The target is an aminopeptidase from Eubacteriales.

Target sequence: MKIYVMVDIEGISGVYCSEQVTPASGRFAEGRKYMTEDINACVAGLRDAGVDEIIVHDCHGGSYSLNWADVSPEADGYICGTIGDSRYVDIDDCDGLILLGYHAMAGTAGAVLEHTYSSKRIQNMYINDVLVGETAVDAAIAGEHGVPVIMVSGDDKLCAEAKRFLPDVVTAQVKKGLSTQGAVLLPPEKAHRLIHDKAMEAVKKLPLIKPYVIPAPITHKIELMERCQLPNAAGKPYMNVIDGRAYSVAADSVEEARMRSGG

Starting nanobody, numbered sequentially along the chain: ELQLVESGGGLVQAGGSLTVSCAASGDTDDIGKMGWSRQAPGKERELVAEINLAGTTYYADTVKGRFTISRDNAKNTLYLQMNSLKPEDTAMYYCAAKDADDVMPFFHHWGQGTQVTVSG

This is the structural model for those sequences.
Amino acid sequence: MKIYVMVDIEGISGVYCSEQVTPASGRFAEGRKYMTEDINACVAGLRDAGVDEIIVHDCHGGSYSLNWADVSPEADGYICGTIGDSRYVDIDDCDGLILLGYHAMAGTAGAVLEHTYSSKRIQNMYINDVLVGETAVDAAIAGEHGVPVIMVSGDDKLCAEAKRFLPDVVTAQVKKGLSTQGAVLLPPEKAHRLIHDKAMEAVKKLPLIKPYVIPAPITHKIELMERCQLPNAAGKPYMNVIDGRAYSVAADSVEEARMRSGG
Amino acid sequence: ELQLVESGGGLVQAGGSLTVSCAASGDTDDIGKMGWSRQAPGKERELVAEINLAGTTYYADTVKGRFTISRDNAKNTLYLQMNSLKPEDTAMYYCAAKDADDVMPFFHHWGQGTQVTVSG
């Protein structure tokens, strides 16, 4: 059994504010530490459940958030840095995907550090007229490779969003969102125990969880936060400019739609 | 609003060298990955090189070993050192950037470009 662990930082236990997730901030070091500790708890749970191969992928920003000195040796590999344009690396042979430290979509009330791929550019993202966040898009891309999302972790709003798109997913709620930059946090030891135990539960449930697949054709709409940020649609028959802040792309898959979104 | 301005383009003999620069101004605190793309007449724009905030680099196969990308985060300036230039390197060279937290697979801030012409 091979499990892919995709890790973001906004939904990590102990994280509640932008300074903890921003590389230029003096508080980024603590965000990196907490991210690594949640990863280590997840890896320990997967090993205790008998998983044979564990790949961890740091997907936050430029993918340099791991505290390398402290990562668990129980994982078989860590994906860091620049990996090209694909969302995942070699996911086709994985049995399950975990979305660790994820967050609710842009605009979710009371959600910690909510956004959808870009906190500055993207106000809303849609697939076939359904408002989506990173959980649904990342799950759909993995589903096109036959890989189910078996677990998510984050705040209560992330967990509720995940259950809406992925009804059978196991959730590890490590905090309760009070605002974009405020939360009720589980203490570290309790959060790590929860992540560990939920990772074991997710492995046991894995045979019952189906890949999340959105059928073609795909219309992917992006609503931008500011004017003058539209991509160049010239010569791109798959791209349609809707208005000064919105455009769509047509594709045969969610993965293709994501790649086409820049024109 | 982040703005990118390229400079340093010009006419160069084959086998020569040239450095192009890109100055970033405006909302520079949130710059993440930066890169250079080029577009030759009648061709599609192609990625040349990129560099993330930590200094990790990537190069297209057509320029690997000849071009060097670098950035000065204190000055918000991106550089491309181009050595052993060939006529097929003739193109408009564009500076590009993305926000630090943006994980979409494309650049979304673009400069107006600087022309590099390699003769001979």
């Amino acid at each position: 059994m091979k499990i892919y662990v995709m890790v973001d930082i906004e939904g990590i236990s102990g994280v509640y504010c932008s300074e903890q997730v921003t590389p230029a901030s003096g508080r980024f070091a603590e965000g990196r530490k907490y991210m690594t500790e949640d990863i280590n708890a997840c890896v320990a749970g997967l090993r205790d459940a008998g998983v044979d191969e564990i790949i961890v992928h740091d997907c936050h920003g430029g993918s340099y958030s791991l505290n390398w000195a402290d990562v668990s040796p129980e994982a078989d590999g860590y994906i860091c840095g620049t990996i090209g344009d694909s969302r995942y690396v070699d996911i086709d042979d994985c049995d399950g995907l975990i979305l660790l430290g994820y967050h609710a979509m842009a605009g979710t009330a009371g959600a910690v550090l909510e956004h959808t791929y870009s906190s500055k550019r993207i106000q809303n993202m849609y697939i076939n007229d359904v408002l989506v966040g990173e959980t649904a898009v990342d799950a759909a891309i993995a589903g096109e490779h036959g890989v189910p999302v078996i677990m998510v972790s984050g705040d209560d709003k992330l967990c509720a969003e995940a259950k809406r798109f992925l009804p059978d997913v196991v959730t590890a709620q490590v905090k309760k969102g009070l605002s974009t930059q405020g939360a009720v946090l589980l203490p570290p030891e309790k959060a790590h125990r929860l992540i560990h135990d939920k990772a074991m539960e997710a492995v046991k449930k894995l045979p019952l969880i189906k890949p999340y697949v959105i059928p073609a054709p795909i219309t992917h709409k992006i609503e931008l936060m500011e004017r003058c940020q539209l991509p160049n649609a010239a010569g791109k028959p798959y791209m349609n400019v809707i208005d000064g802040r919105a455009y769509s792309v047509a594709a045969d898959s969610v993965e293709e739609a994501r790649m086409r979104s820049g024109g | 609003e982040l703005q990118l301005v390229e400079s340093g383009g010009g006419l160069v003999q084959a086998g020569g060298s040239l450095t192009v620069s890109c100055a970033a101004s405006g909302d520079t605190d949130d710059i993440g990955k930066m890169g250079w793309s080029r577009q030759a007449p009648g061709k599609e724009r192609e990625l040349v090189a990129e560099i993330n905030l930590a200094g990790t680099t990537y190069y297209a196969d057509t320029v690997k070993g000849r071009f060097t990308i670098s950035r000065d985060n204190a000055k918000n300036t991106l550089y491309l050192q181009m050595n052993s230039l060939k006529p097929e390197d003739t193109a408009m060279y564009y500076c590009a950037a993305k926000d630090a937290d943006d994980v979409m697979p494309f650049f979304h801030h673009w400069g107006q470009g600087t022309q590099v012409t390699v003769s001979g």

All structures and binding effects described here were predicted from computer models, not measured.

## Trial 1: L53Y

In the nanobody's CDR2 loop, L53 rested against the target's loop residues P23 and Y64. Replacing it with tyrosine was predicted to boost binding, and L53Y was kept. Y53 touched the same residues, while neighboring N52 gained contact with target Y64 and a hydrogen bond to the target's G62 backbone. The aromatic ring may have helped seat this stretch of CDR2.

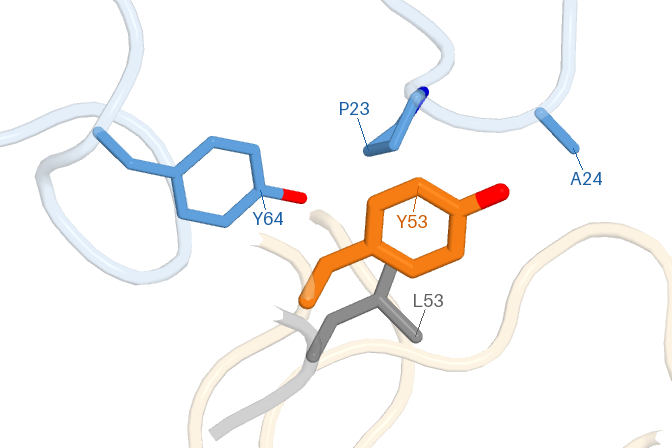
L53Y beside target P23, A24 and Y64, with the old side chain gray, the new one orange and target residues blue. These views use one predicted model apiece and draw its polar contacts as dashes; the text counts only contacts that most of the models share.

## Trial 2: V103I

V103I lengthened a CDR3 valine that lay against target G61 and Y117 and hydrogen-bonded through its backbone to Y117 and R258. The calculation strongly disfavored the replacement. No reliable binding arrangement emerged, so there were no contacts to explain why one extra carbon cost so much.

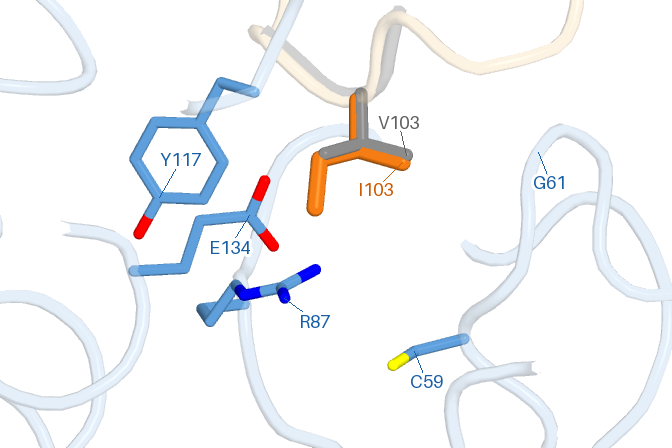
V103I among target C59, G61, R87, Y117 and E134.

## Trial 3: Y53I

Y53I put isoleucine in place of the tyrosine contacting target P23 and Y64. The variant was a poorer predicted binder than the best design so far. I53 made no consistent contact with the target, suggesting that a broad ring reached this surface better than a branched aliphatic chain.

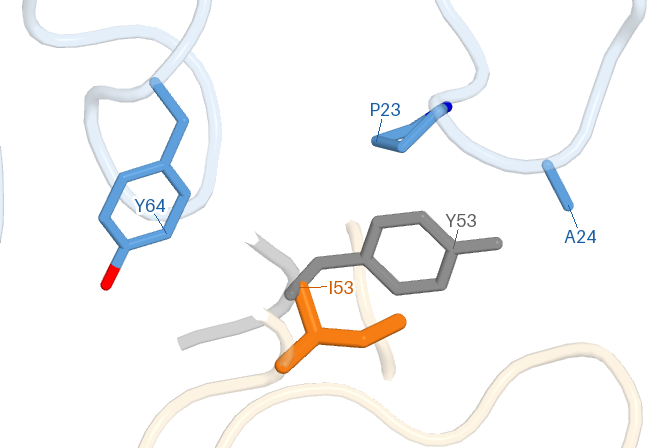
Y53I near target P23, A24 and Y64.

## Trial 4: A54F

The next CDR2 residue, A54, touched target Y64 and was enlarged to phenylalanine. Predicted binding was essentially unchanged, and alanine stayed. F54 reached target P23 and F28 as well as Y64, but binder N52 lost its hydrogen bond to G62, and binder M104 lost contact with target I122. The gains and losses may have canceled out.

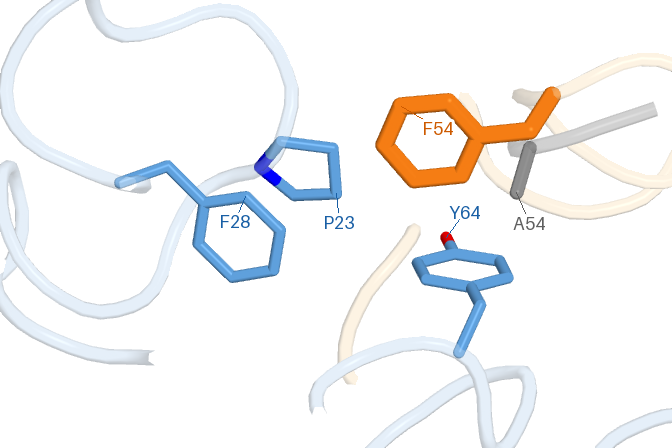
A54F with target P23, F28 and Y64.

## Trial 5: T56S

T56S removed a methyl group from a CDR2 threonine that only grazed the target's G81 and T82. Predicted binding improved, and the replacement joined L53Y in the best design so far. S56 hydrogen-bonded to T82 through its own backbone, and its hydroxyl bonded to the T82 backbone. Losing the methyl probably let the two loops meet in a geometry suited to these bonds.

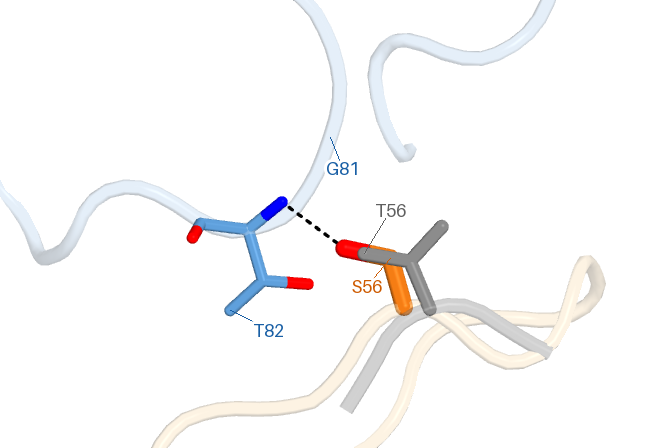
T56S beside target G81 and T82.

## Trial 6: P105Y

P105 in CDR3 nestled against target D85 and the helical residues R258 and M259. Tyrosine at this position was predicted to impair binding severely. The variant could not be placed on the target with confidence. A large ring may not have fitted, or CDR3 may have needed proline's restraint on its backbone.

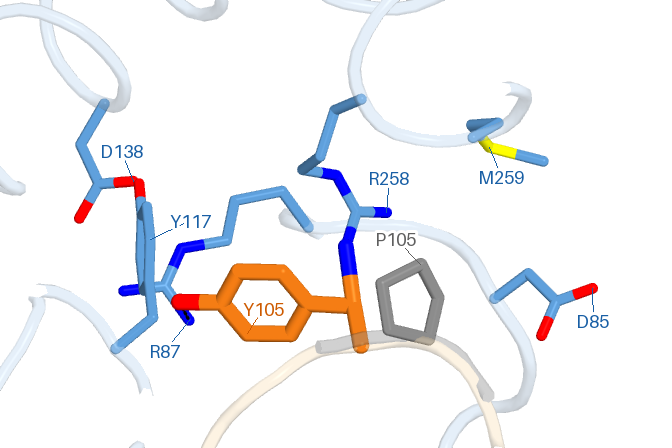
P105Y among target D85, R87, Y117, R258 and M259.

## Trial 7: S56I

S56I exchanged the serine hydrogen-bonded to target T82 for a larger, nonpolar residue. This was predicted to diminish binding. I56 merely brushed G81 and T82, binder E50 and Y58 lost contact with T82, and binder N52 lost its bond to target G62. Isoleucine has no hydroxyl, and its bulk may have pushed CDR2 away.

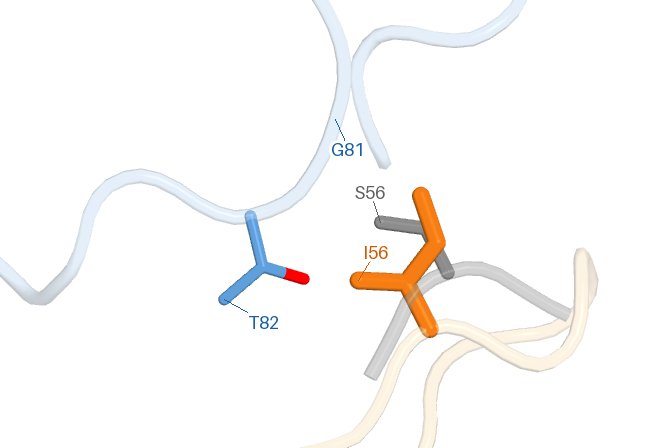
S56I next to target G81 and T82.

## Trial 8: N52S

N52S shortened the CDR2 asparagine that contacted target Y64 and hydrogen-bonded to the G62 backbone. Predicted binding was reduced. S52 made neither interaction and only skimmed target T82, which also lost its contact with binder E50 and its bonds to binder S56. The longer amide seemed to help position the surrounding loop.

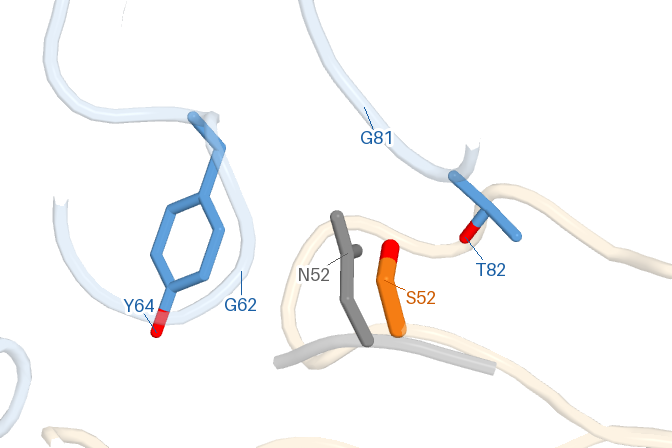
N52S with target G62, Y64, G81 and T82.

## Trial 9: S56G

S56G removed the serine side chain that bonded to the backbone of target T82. The calculation disfavored the replacement. G56 had only faint contact with T82 and no hydrogen bonds to it, while binder N52 lost its bond to target G62 and binder Y58 lost contact with T82. Small size was apparently not enough, perhaps because glycine both lacks a hydroxyl and loosens the backbone.

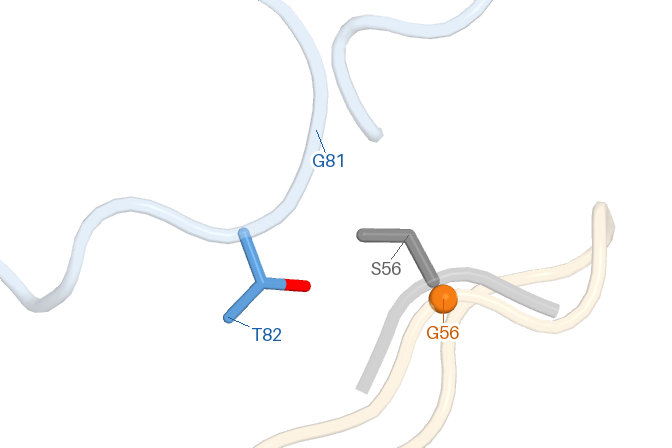
S56G near target G81 and T82.

## Trial 10: V103Y

V103Y placed an aromatic ring where the CDR3 valine met target G61 and Y117. The result was a poorer predicted binder. Y103 kept valine's interactions and added packing and a hydrogen bond with target H60. However, binder D101 lost its bond to the target's S119 backbone, and the backbone of binder S56 lost its bond to T82. Accommodating the ring may have shifted the nanobody. Because the smaller isoleucine had fared worse still, size alone could not explain this position.

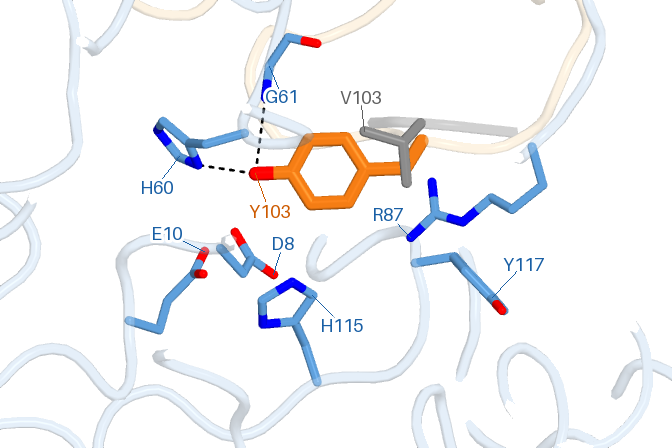
V103Y among target H60, G61, R87, H115 and Y117.

## Trial 11: S56R

S56R introduced a long, positively charged side chain where serine hydrogen-bonded to target T82. Predicted binding was sharply reduced. The modeling gave no trustworthy complex, although crowding at a close approach between loops would fit the preference for serine over threonine and isoleucine.

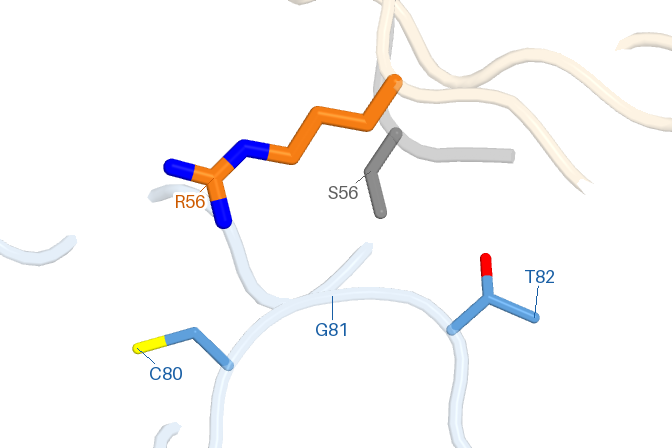
S56R beside target C80, G81 and T82.

## Trial 12: F106S

F106 in CDR3 lay against target S261 and G262 and was replaced with serine. Predicted binding stayed about the same, so phenylalanine remained. S106 still touched G262 and formed a hydrogen bond to its backbone, which may have compensated for the missing ring.

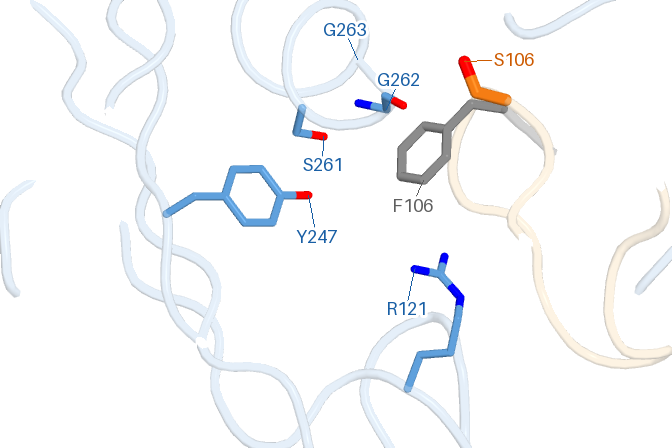
F106S with target R121, Y247, S261, G262 and G263.

## Trial 13: D102R

D102R reversed the charge of a CDR3 aspartate that formed a salt bridge with target R121 and both touched and hydrogen-bonded to S118. It was predicted to diminish binding greatly. No dependable arrangement was found. Arginine would forfeit the salt bridge and bring a bulky positive group toward R121, a plausible reason for the loss.

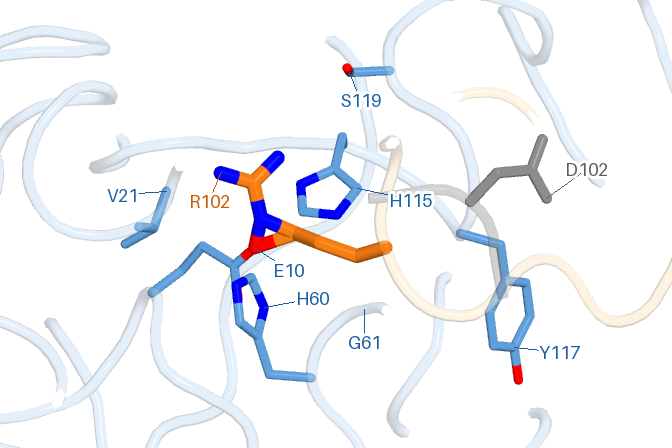
D102R among target H60, G61, H115, Y117 and S119.

## Trial 14: Y58R

Y58R put arginine in place of a CDR2 tyrosine that leaned on target T82. The calculation favored it, and it was carried forward with L53Y+T56S. R58 extended along target T82, I83 and G84. It formed no modeled salt bridge, so the benefit may have come from a long, flexible chain following more of the target loop.

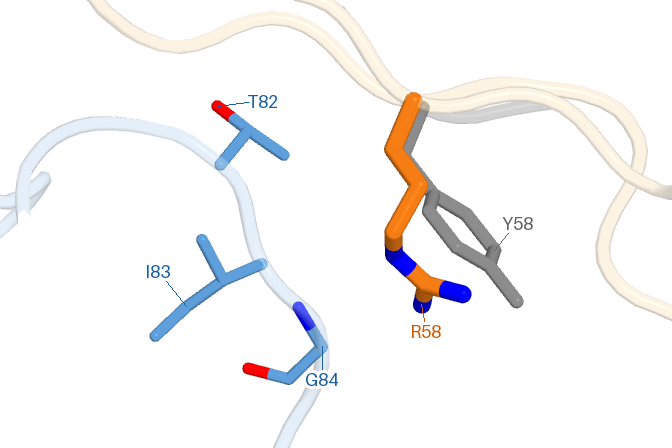
Y58R alongside target T82, I83 and G84.

## Trial 15: P105L

P105L substituted leucine for the proline contacting target D85, R258 and M259. The variant was a far poorer predicted binder than the best design so far. Yet L105 kept those contacts and added packing and a backbone hydrogen bond with target G262. Binder M104 also reached target R121 and G263, and binder F106 reached target P231, while the backbone of binder V103 lost its bond to R258. Together with P105Y, this suggested that proline's compact shape or rigidity mattered more than additional contacts.

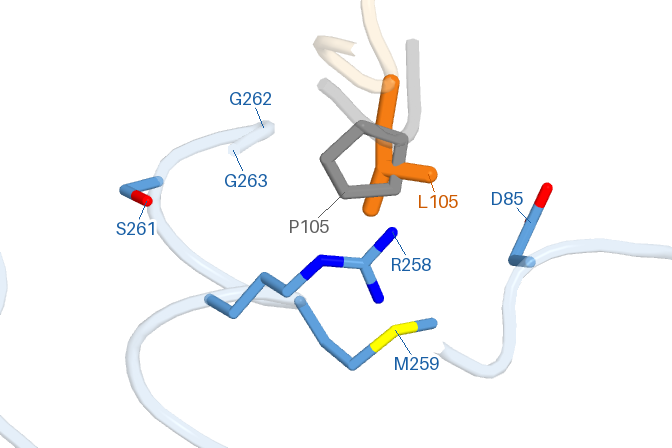
P105L with target D85, R258, M259 and G262.

## Trial 16: S56R

The serine bonded to target T82 was again replaced with arginine, this time with R58 present in the binder. S56R was strongly disfavored by the calculation. As before, no convincing complex emerged, suggesting that the nearby replacement had not made room for arginine here.

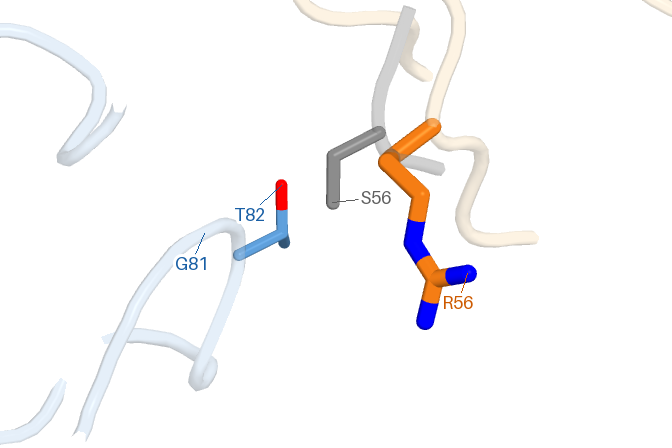
S56R near target G81 and T82.

## The overall best design

The best design carried L53Y+T56S+Y58R. It was a far better predicted binder than the start, and its interface was modeled with moderate confidence.

Its sequence: ELQLVESGGGLVQAGGSLTVSCAASGDTDDIGKMGWSRQAPGKERELVAEINYAGSTRYADTVKGRFTISRDNAKNTLYLQMNSLKPEDTAMYYCAAKDADDVMPFFHHWGQGTQVTVSG

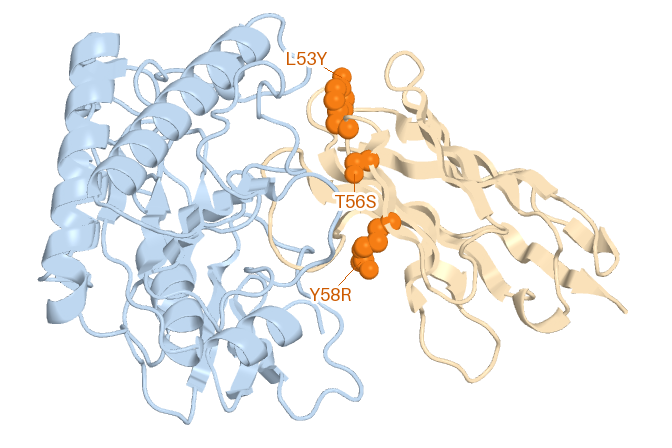
The whole final complex, with the target pale blue, the binder pale orange and the side chains of L53Y+T56S+Y58R as orange spheres.

## What the predictions favored

In CDR2, the predictions favored an aromatic tyrosine at 53 against target P23 and Y64, with asparagine at 52 reaching the target's G62 backbone. Along the target loop from T82 to G84, they favored serine's small, hydroxyl-bearing side chain at 56 and a long arginine at 58.

In CDR3, they favored keeping the acidic D102 opposite target R121, the compact V103 against target G61 and Y117, and the rigid P105 against target D85, R258 and M259. Binder positions 54 and 106 were more forgiving, each accepting both a small residue and phenylalanine.

The calculations argued against charge reversal at binder position 102, larger residues at 56, 103 or 105, shorter ones at 52 or 56, and isoleucine at 53. Extra contacts brought no predicted benefit in the variants that also lost existing hydrogen bonds, so each replacement is best judged across the whole interface.